Q: A helix of the target, the gammaproteobacterial protein TusB, presents a phenylalanine to this antibody Fv. What surrounds it?

TusB: MLYTISRSPYAFDLLAFLRIVQPSDELLLLSDGVIAGLNGSLFENMLSASSLVLYALENDIIARGLFDYFSNNIAIISYNDFIRLTEKHIQHMAW

Starting Fv: VH: QVQLVQSGAEVKKPGSSVKVSCKASGYTFSDAYIHWVRQAPGQGLEWMGIIHPDNGNTYYNQRFKGRVTITADESTSTAYMELSSLRSEDTAVYYCARRKVDDPYLAYWGQGTLVTVSS VL: DIVMTQTPLSLSVTPGQPASISCRSSQSLLLLGEDNLLHWYLQKPGQSPQLLIYKASNRASGVPDRFSGSGSGTDFTLKISRVEAEDVGVYYCMQTLKKPPTFGQGTKLEIK

Structure prediction before any mutation:
């Protein structure tokens, strides 16, 4: 199952989301959702403690000037990989 | 067609700074990232940092944070890497490399710039 | 940081014989259950690195078909089916899945 987060983690209940995920489910952070991947943040700690496979869109991190502050535990993907991810998965939840 | 042409070799004293240029041609400069990679004599490749030329955003390898600054000038299609507080261990060949935003790999490399740090 | 470990560090091969270079990562490099973000470079003597293989198994433009890459997850292999004199140099694996990008130590290929 692929999930996407495109809004700031301050704009939705990340804990409620984490209760529904299964082991090896995938989560993609994009747009303002990349804020959840900031190293040492509460949100990044919650995501790292989960069983999710984590990704973030490189372009969105760089556009926000966040690359230096971003977690080393989250895979950073290119735009082409993003397109292929969305082509393979027909279901995602935005919060 | 894509070319990355770097500035010439430099000899520097410990404690000084060096600024290496990388002039890009054959593509739209803002459409790709510029990475910097160095190689000490007889050693392997070491990734230093990245710049997105469109917005100037950078990320540095923590090993070099505080000493390395990467910049770009869109009007001249040129990226720069400046390394300060030079030590003898910084003697290396410094490469710039282009990565298209759509690709995860470094396809085009500059010719390298030898920086020698000696007393 | 993802640690990339190459074996052997040095390889001496008779022309026309096969060669095999291993690269192991400290974490899986698998993206989307499909792509492995592991790339191979050759640095010939006195030259800049050049891309050989991207995403574990795709030959870059102009690379002879005697070069092939395989593997998934944490274990990857570069094979040269018949080594030629022009293949001399240092081979590096590189991962680009997680920041910072990291290289293996290199494998020096020599002709015996």
């Amino acid at each position: 199952m692929l999930y996407t987060i495109s809004r700031s983690p301050y704009a939705f209940d990340l804990l409620a989301f984490l209760r529904i995920v299964q082991p090896s489910d995938e989560l993609l952070l994009l747009s303002d959702g990349v804020i959840a991947g900031l190293n040492g943040s509460l949100f990044e700690n919650m995501l790292s403690a989960s069983s999710l496979v984590l990704y973030a869109l490189e372009n969105d991190i760089i556009a926000r000037g966040l690359f230096d502050y971003f977690s080393n535990n989250i895979a950073i993907i290119s735009y082409n990989d993003f397109i292929r991810l969305t082509e393979k998965h027909i279901q995602h939840m935005a919060w | 067609q894509v070319q990355l042409v770097q500035s010439g070799a430099e000899v520097k004293k410990p404690g000084s700074s060096v600024k290496v240029s990388c002039k890009a041609s054959g593509y739209t400069f803002s459409d790709a990232y510029i990475h910097w990679v160095r190689q000490a004599p007889g050693q392997g490749l070491e990734w230093m940092g990245i710049i997105h030329p469109d917005n100037g955003n950078t990320y540095y390898n923590q090993r070099f944070k505080g000493r390395v600054t990467i910049t770009a000038d869109e009007s001249t299609s040129t990226a720069y890497m400046e390394l300060s507080s030079l030590r003898s261990e910084d003697t290396a060949v410094y490469y710039c490399a282009r990565r298209k935003v759509d690709d995860p790999y470094l396809a085009y490399w500059g010719q390298g710039t030898l920086v020698t740090v000696s007393s | 940081d993802i640690v990339m470990t190459q074996t052997p560090l040095s390889l001496s091969v008779t022309p026309g014989q096969p060669a095999s270079i291993s690269c192991r990562s400290s974490q899986s490099l698998l993206l989307l259950g499909e792509d492995n973000l592991l790339h191979w470079y050759l640095q010939k003597p006195g030259q800049s690195p050049q891309l050989l293989i991207y995403k574990a198994s795709n030959r870059a433009s102009g690379v002879p078909d005697r070069f092939s890459g395989s593997g998934s997850g944490t274990d990857f292999t570069l094979k040269i089916s018949r080594v030629e004199a022009e293949d001399v140099g240092v081979y590096y694996c590189m991962q680009t899945l997680k920041k910072p990008p990291t290289f293996g130590q290199g494998t020096k290929l020599e002709i015996k």

A: Numbering each chain sequentially, TusB's Phe67 and Ile62 face heavy-chain CDR-H2. Light-chain CDR-L3 meets TusB's Phe70 to Ile76, while CDR-L1 covers its Tyr55, Asp81 and Leu85. All structures and effects here come from computation, not experiment.

Q: Does the first trial, heavy-chain Asn57Gln, avoid a loss of affinity?

A: Yes, and predicted affinity even improves greatly. Asparagine touches TusB's Ile62 and hydrogen-bonds to its backbone. Glutamine keeps this, adding contact with TusB's Gly65 and a bond to the Phe67 backbone. Its extra methylene probably gives the amide the necessary reach. This becomes the running best.

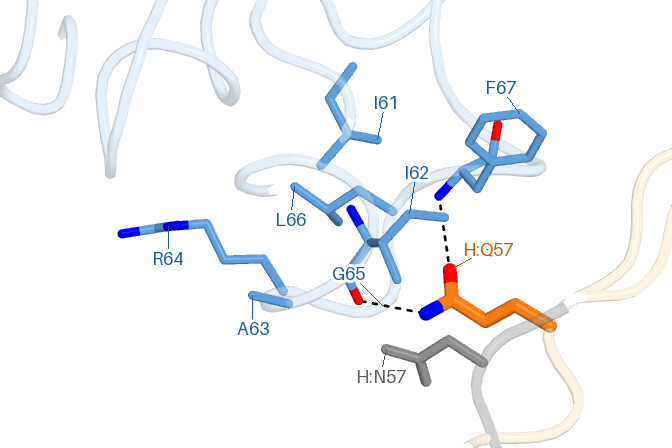
Heavy-chain Asn57Gln, with the old side chain gray, the new one orange, and TusB residues including Ile62, Gly65 and Phe67 blue. Only one of the repeated predictions is pictured each time, with dashes for its possible hydrogen bonds; the description keeps to bonds found in a majority of the models.

Q: With light-chain Asp35Tyr, is binding stronger or weaker?

A: Neither; it is predicted about equal. Aspartate forms a salt bridge with TusB's Arg84 but sits near its like-charged Asp81. Tyrosine only grazes Asp81, so losing attraction and repulsion together may cancel out. The running best stands.

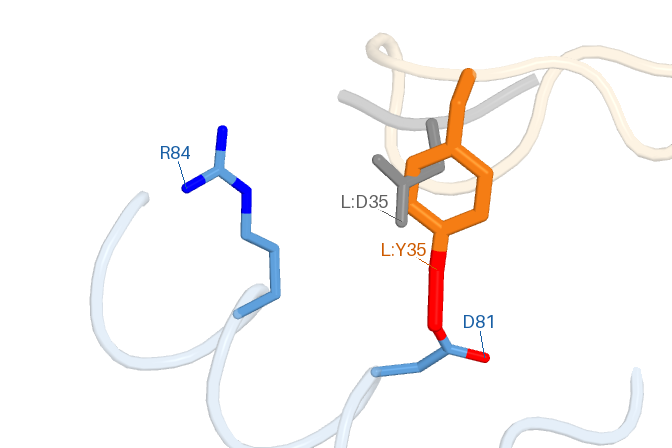
Light-chain Asp35Tyr beside TusB's Asp81 and Arg84.

Q: Is light-chain Leu32Val enhancing, neutral or detrimental?

A: Neutral for predicted affinity, so leucine stays. Both residues lie against TusB's Tyr55 and Leu85. Valine loses a backbone hydrogen bond to Tyr55 but meets the target's Glu26 and His89, perhaps compensating.

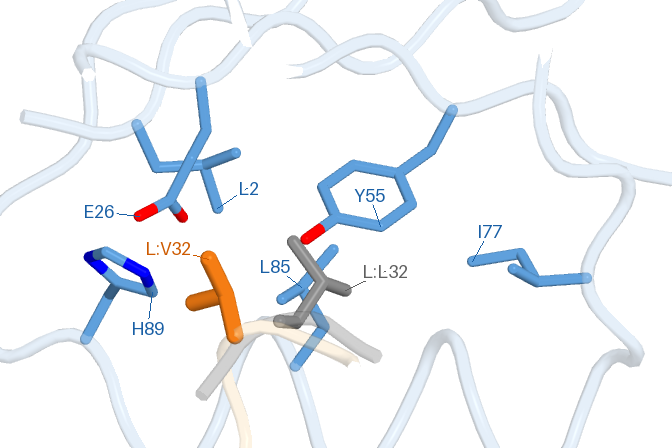
Light-chain Leu32Val with TusB's Glu26, Tyr55, Leu85 and His89.

Q: Verdict on light-chain Asp35Glu?

A: Neutral, as modelled, and not kept. Glutamate reaches TusB's Leu85, but carries the same charge into the same compromise, attracted by the target's Arg84 and repelled by its Asp81.

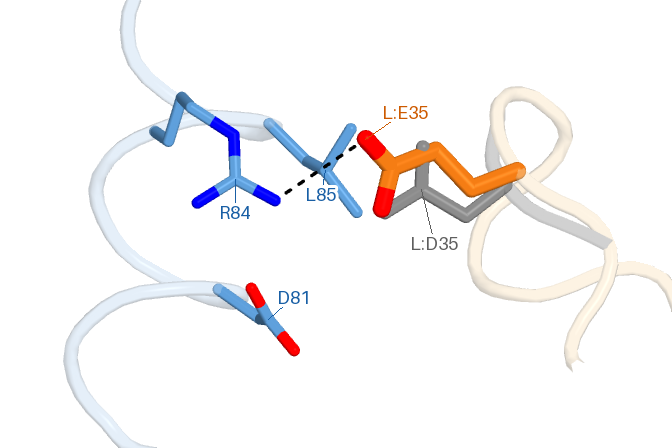
Light-chain Asp35Glu near TusB's Asp81, Arg84 and Leu85.

Q: Is binding preserved with heavy-chain Asp102Asn?

A: Yes, essentially preserved in the prediction. Aspartate rests against TusB's Asn80, whereas asparagine uses its backbone to hydrogen-bond with the target's Ser78 and Asn80. The charge seems dispensable, but the running best is unchanged.

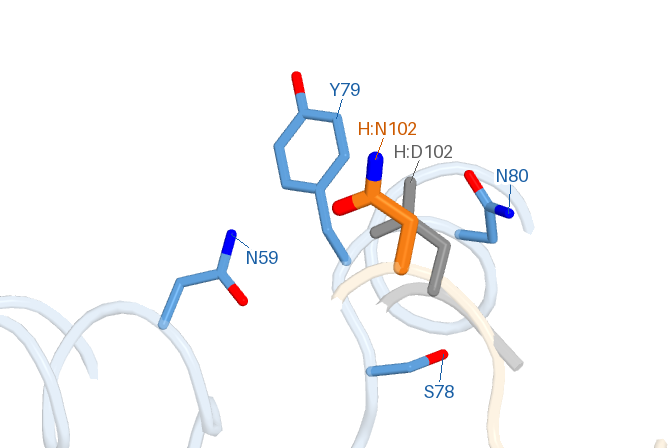
Heavy-chain Asp102Asn beside TusB's Ser78 and Asn80.

Q: Is heavy-chain Thr58Tyr tolerated without loss of affinity?

A: No, predicted affinity falls, so threonine stays. Either residue only skims TusB's Phe67 and Asp68. With tyrosine, however, neighbouring heavy-chain Gln57 loses its hydrogen bonds to the target backbone, suggesting that the bulky ring disturbs the loop.

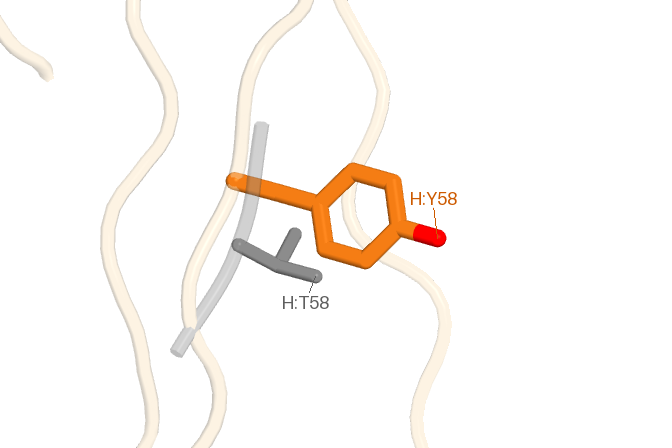
Heavy-chain Thr58Tyr, with no target residue near enough to draw.

Q: Stronger or weaker binding for heavy-chain Gln57Trp?

A: Far weaker, by prediction, and not kept. The variant cannot be placed reliably on TusB, so its contacts are unknown. A large, rigid indole plausibly cannot fit where glutamine's amide meets the target backbone.

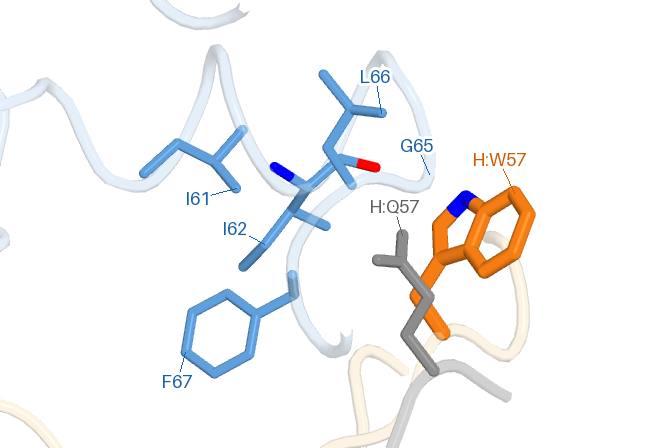
Heavy-chain Gln57Trp with TusB's Ile62, Gly65 and Phe67.

Q: How would you classify heavy-chain Thr58Asp?

A: Detrimental to computed affinity. Aspartate, like threonine, has only marginal contact with TusB's Phe67 and Asp68, and the contacts do not explain the loss. Threonine remains.

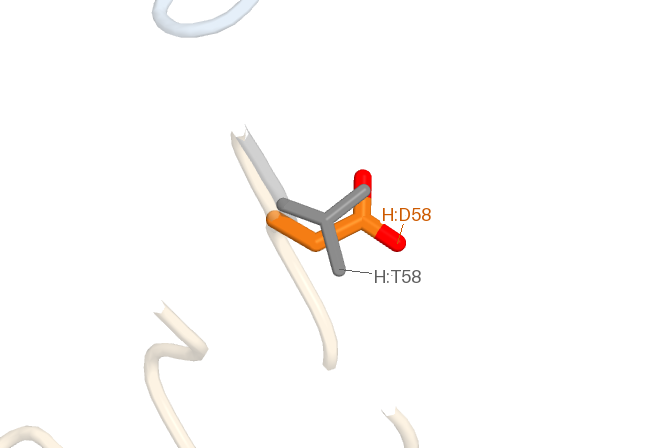
Heavy-chain Thr58Asp, with no TusB residue within drawing range.

Q: What is the verdict on heavy-chain Gln57Ile?

A: Strongly detrimental in the prediction, so glutamine stays. No dependable arrangement of the complex emerges. Isoleucine's branched hydrocarbon side chain cannot make glutamine's hydrogen bonds to TusB's Ile62 and Phe67, which may be why.

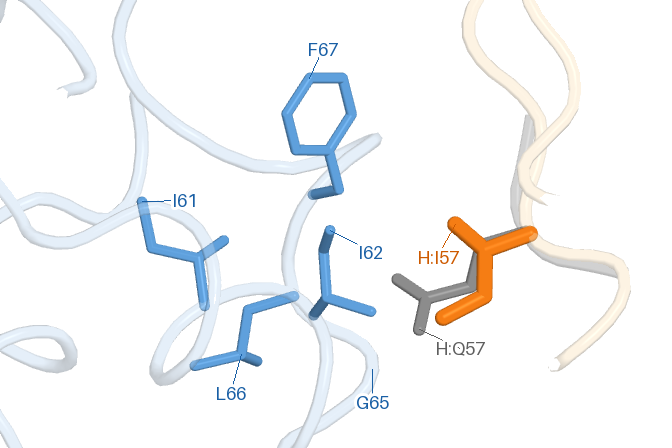
Heavy-chain Gln57Ile near TusB's Ile62, Gly65 and Phe67.

Q: Does binding hold with light-chain Leu31Asn?

A: Yes, modelled binding is essentially preserved. Leucine nestles among TusB's Tyr55, Ile77, Asp81 and Leu85. Asparagine trades that for a hydrogen bond to Asp81, while light-chain Leu32 takes up the Ile77 contact, possibly offsetting the loss. The change is not kept.

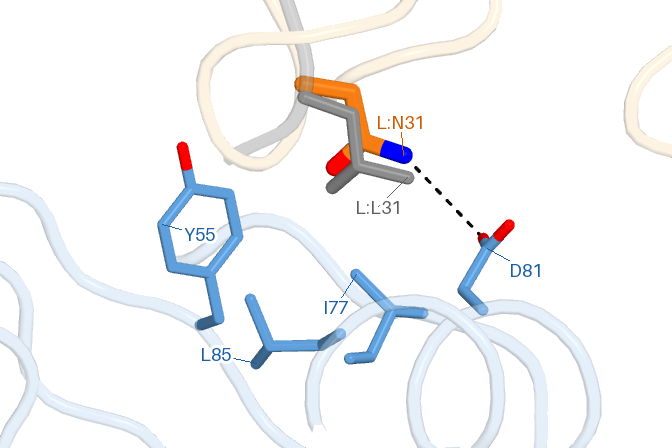
Light-chain Leu31Asn among TusB's Tyr55, Ile77, Asp81 and Leu85.

Q: Is heavy-chain Tyr59Leu tolerated?

A: Yes, with predicted affinity about unchanged. Leucine keeps tyrosine's contact with TusB's Phe67 but lacks its hydrogen bond to the target's Asn72. Nonpolar contact may be enough here. The running best retains tyrosine.

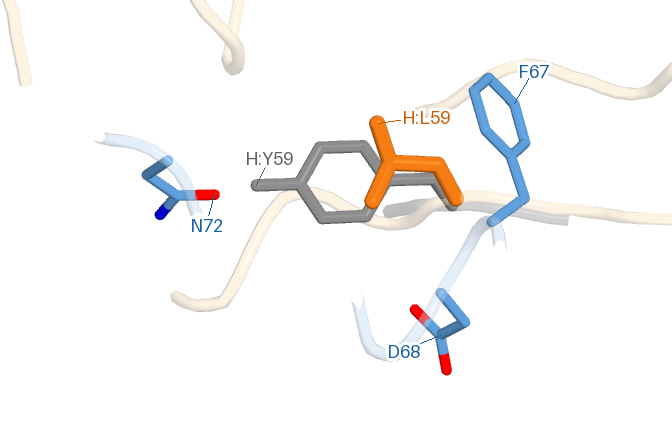
Heavy-chain Tyr59Leu beside TusB's Phe67, Asp68 and Asn72.

Q: Pick the word for light-chain Leu32Phe: stronger or weaker?

A: Neither; expected binding is about equal, and leucine stays. The ring adds TusB's Ile77 and Asp81 to the existing Tyr55 and Leu85 contacts. Meanwhile light-chain Leu97 loses its backbone bond to the target's Ile76, so gains and losses may balance.

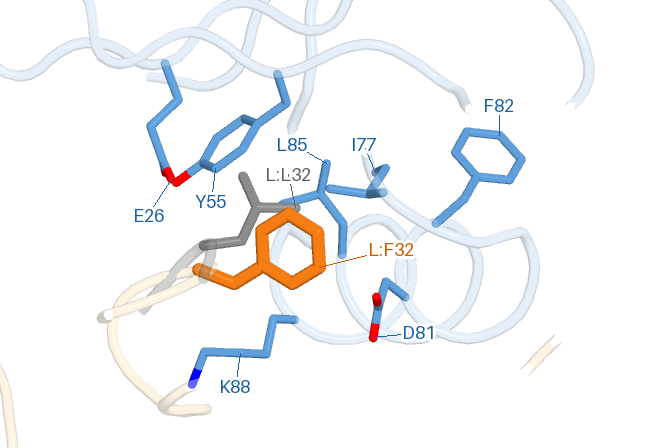
Light-chain Leu32Phe with TusB's Tyr55, Ile77, Asp81 and Leu85.

Q: Enhancing, neutral or detrimental for light-chain Lys98Leu?

A: Enhancing for predicted affinity, making this the running best. Lysine lies along TusB's Asn73, Ile74 and Ala75 and hydrogen-bonds to the Asn73 backbone. Leucine covers the same stretch without that bond, and heavy-chain Gln57 gains contact with the target's Phe67. Leucine may suit this partly nonpolar surface because it has no charge to pull away from water.

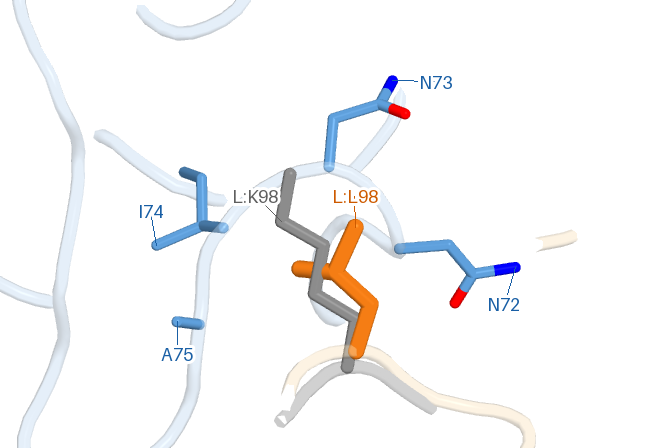
Light-chain Lys98Leu along TusB's Asn73, Ile74 and Ala75.

Q: And the verdict on light-chain Leu98Tyr?

A: Detrimental, as computed, so leucine is carried forward. Tyrosine touches the same TusB residues, and some contacts elsewhere even return, leaving the drop unexplained. A compact aliphatic side chain may simply fit better.

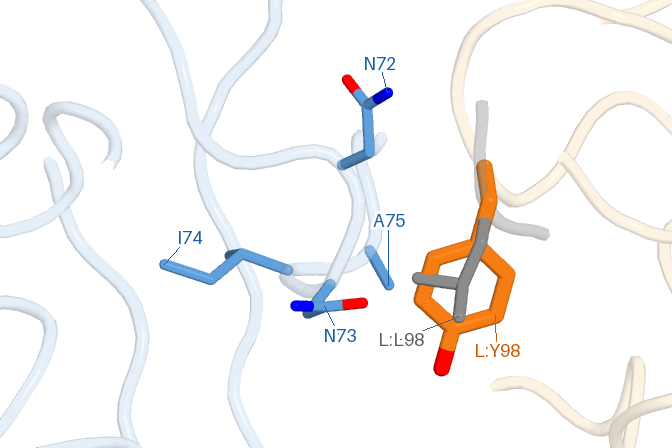
Light-chain Leu98Tyr along TusB's Asn73, Ile74 and Ala75.

Q: Is binding preserved in the heavy-chain Gln57Asn variant?

A: No, predicted binding is reduced. In the running best, glutamine hydrogen-bonds to the backbone of TusB's Ile62, Leu66 and Phe67. Asparagine keeps only the Ile62 bond, again suggesting that reach matters. Glutamine stays.

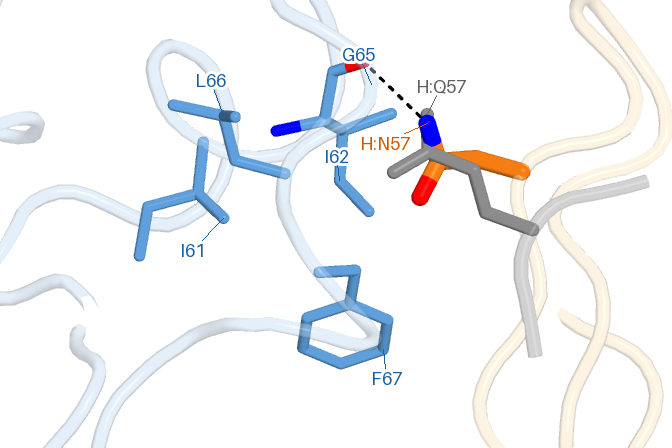
Heavy-chain Gln57Asn with TusB's Ile62, Leu66 and Phe67.

Q: Can light-chain Glu34Val be made without losing affinity?

A: Yes, computed affinity is about the same. Glutamate touches TusB's Leu85 and hydrogen-bonds to its His89, whereas valine makes no lasting contact. Glutamate's partners vary between trials, so it probably contributes little. The running best stands.

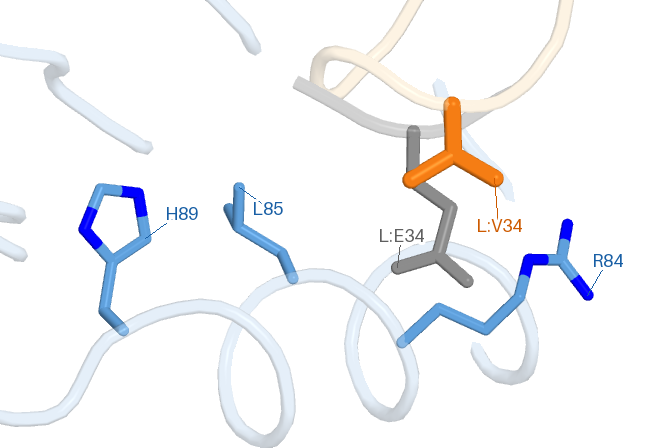
Light-chain Glu34Val near TusB's Arg84, Leu85 and His89.

Q: Does light-chain Lys99Arg make binding stronger or weaker?

A: Stronger, in the prediction, and it becomes the running best. Both residues touch TusB's Ile76 and hydrogen-bond to its Asn72 and the Phe70 backbone. Arginine gives up some packing but also bonds to the target's Phe67 backbone. Its broad guanidinium group probably bridges these backbone oxygens better than lysine's amine.

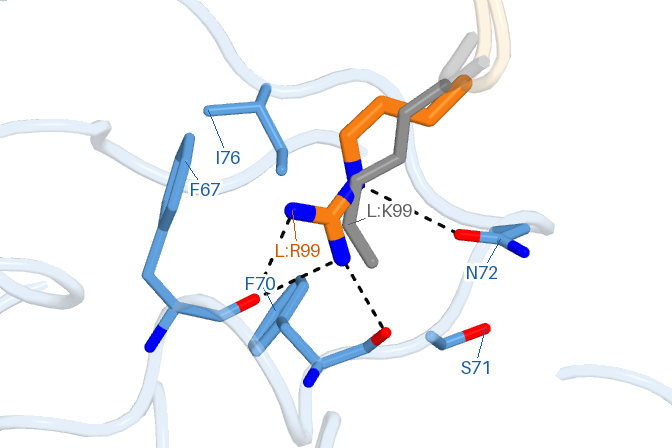
Light-chain Lys99Arg among TusB's Phe67, Phe70, Asn72 and Ile76.

Q: How does light-chain Leu97Ile classify?

A: Neutral for modelled affinity, and not kept. Both isomers rest on TusB's Ala75, which seems indifferent to where the side chain branches.

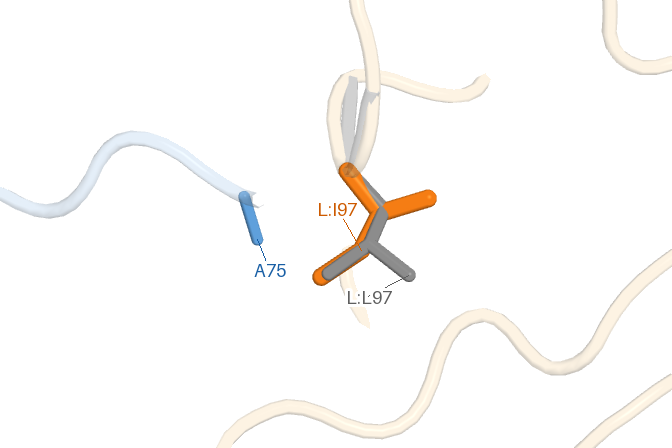
Light-chain Leu97Ile beside TusB's Ala75.

Q: Which design is best overall?

A: The one combining heavy-chain Asn57Gln with light-chain Lys98Leu and Lys99Arg. It is predicted to bind far better than the start, with a confidently modelled interface.

Its sequence: VH: QVQLVQSGAEVKKPGSSVKVSCKASGYTFSDAYIHWVRQAPGQGLEWMGIIHPDNGQTYYNQRFKGRVTITADESTSTAYMELSSLRSEDTAVYYCARRKVDDPYLAYWGQGTLVTVSS VL: DIVMTQTPLSLSVTPGQPASISCRSSQSLLLLGEDNLLHWYLQKPGQSPQLLIYKASNRASGVPDRFSGSGSGTDFTLKISRVEAEDVGVYYCMQTLLRPPTFGQGTKLEIK

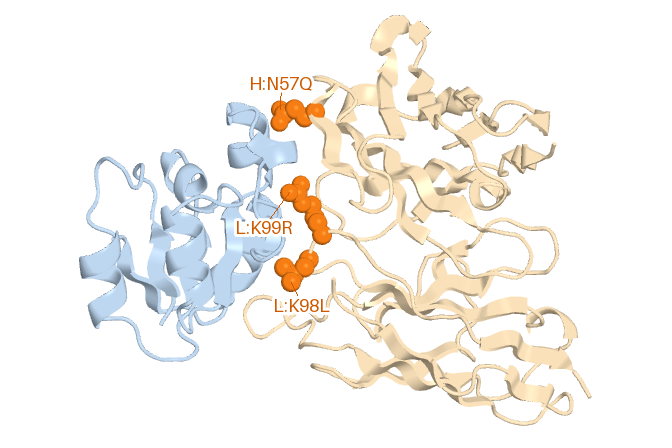
The whole final complex, with TusB pale blue, the Fv pale orange and side chains that differ from the start as orange spheres.

Q: What does TusB want from a binder?

A: The predictions favor long hydrogen-bond donors that reach its backbone around Phe67: glutamine at heavy-chain 57 above all, and arginine at light-chain 99. They also favor leucine over lysine or tyrosine at light-chain 98. Heavy-chain Tyr33 and Arg99 engage TusB's Glu58, though no trial tests them.

Light-chain 31, 32, 34, 35 and 97 and heavy-chain 59 and 102 accept the changes tried without clear gain, so extra contacts alone promise little. The predictions disfavor shortening heavy-chain Gln57, putting tyrosine or aspartate in place of heavy-chain Thr58, and especially replacing that glutamine with a bulky or branched hydrophobic residue.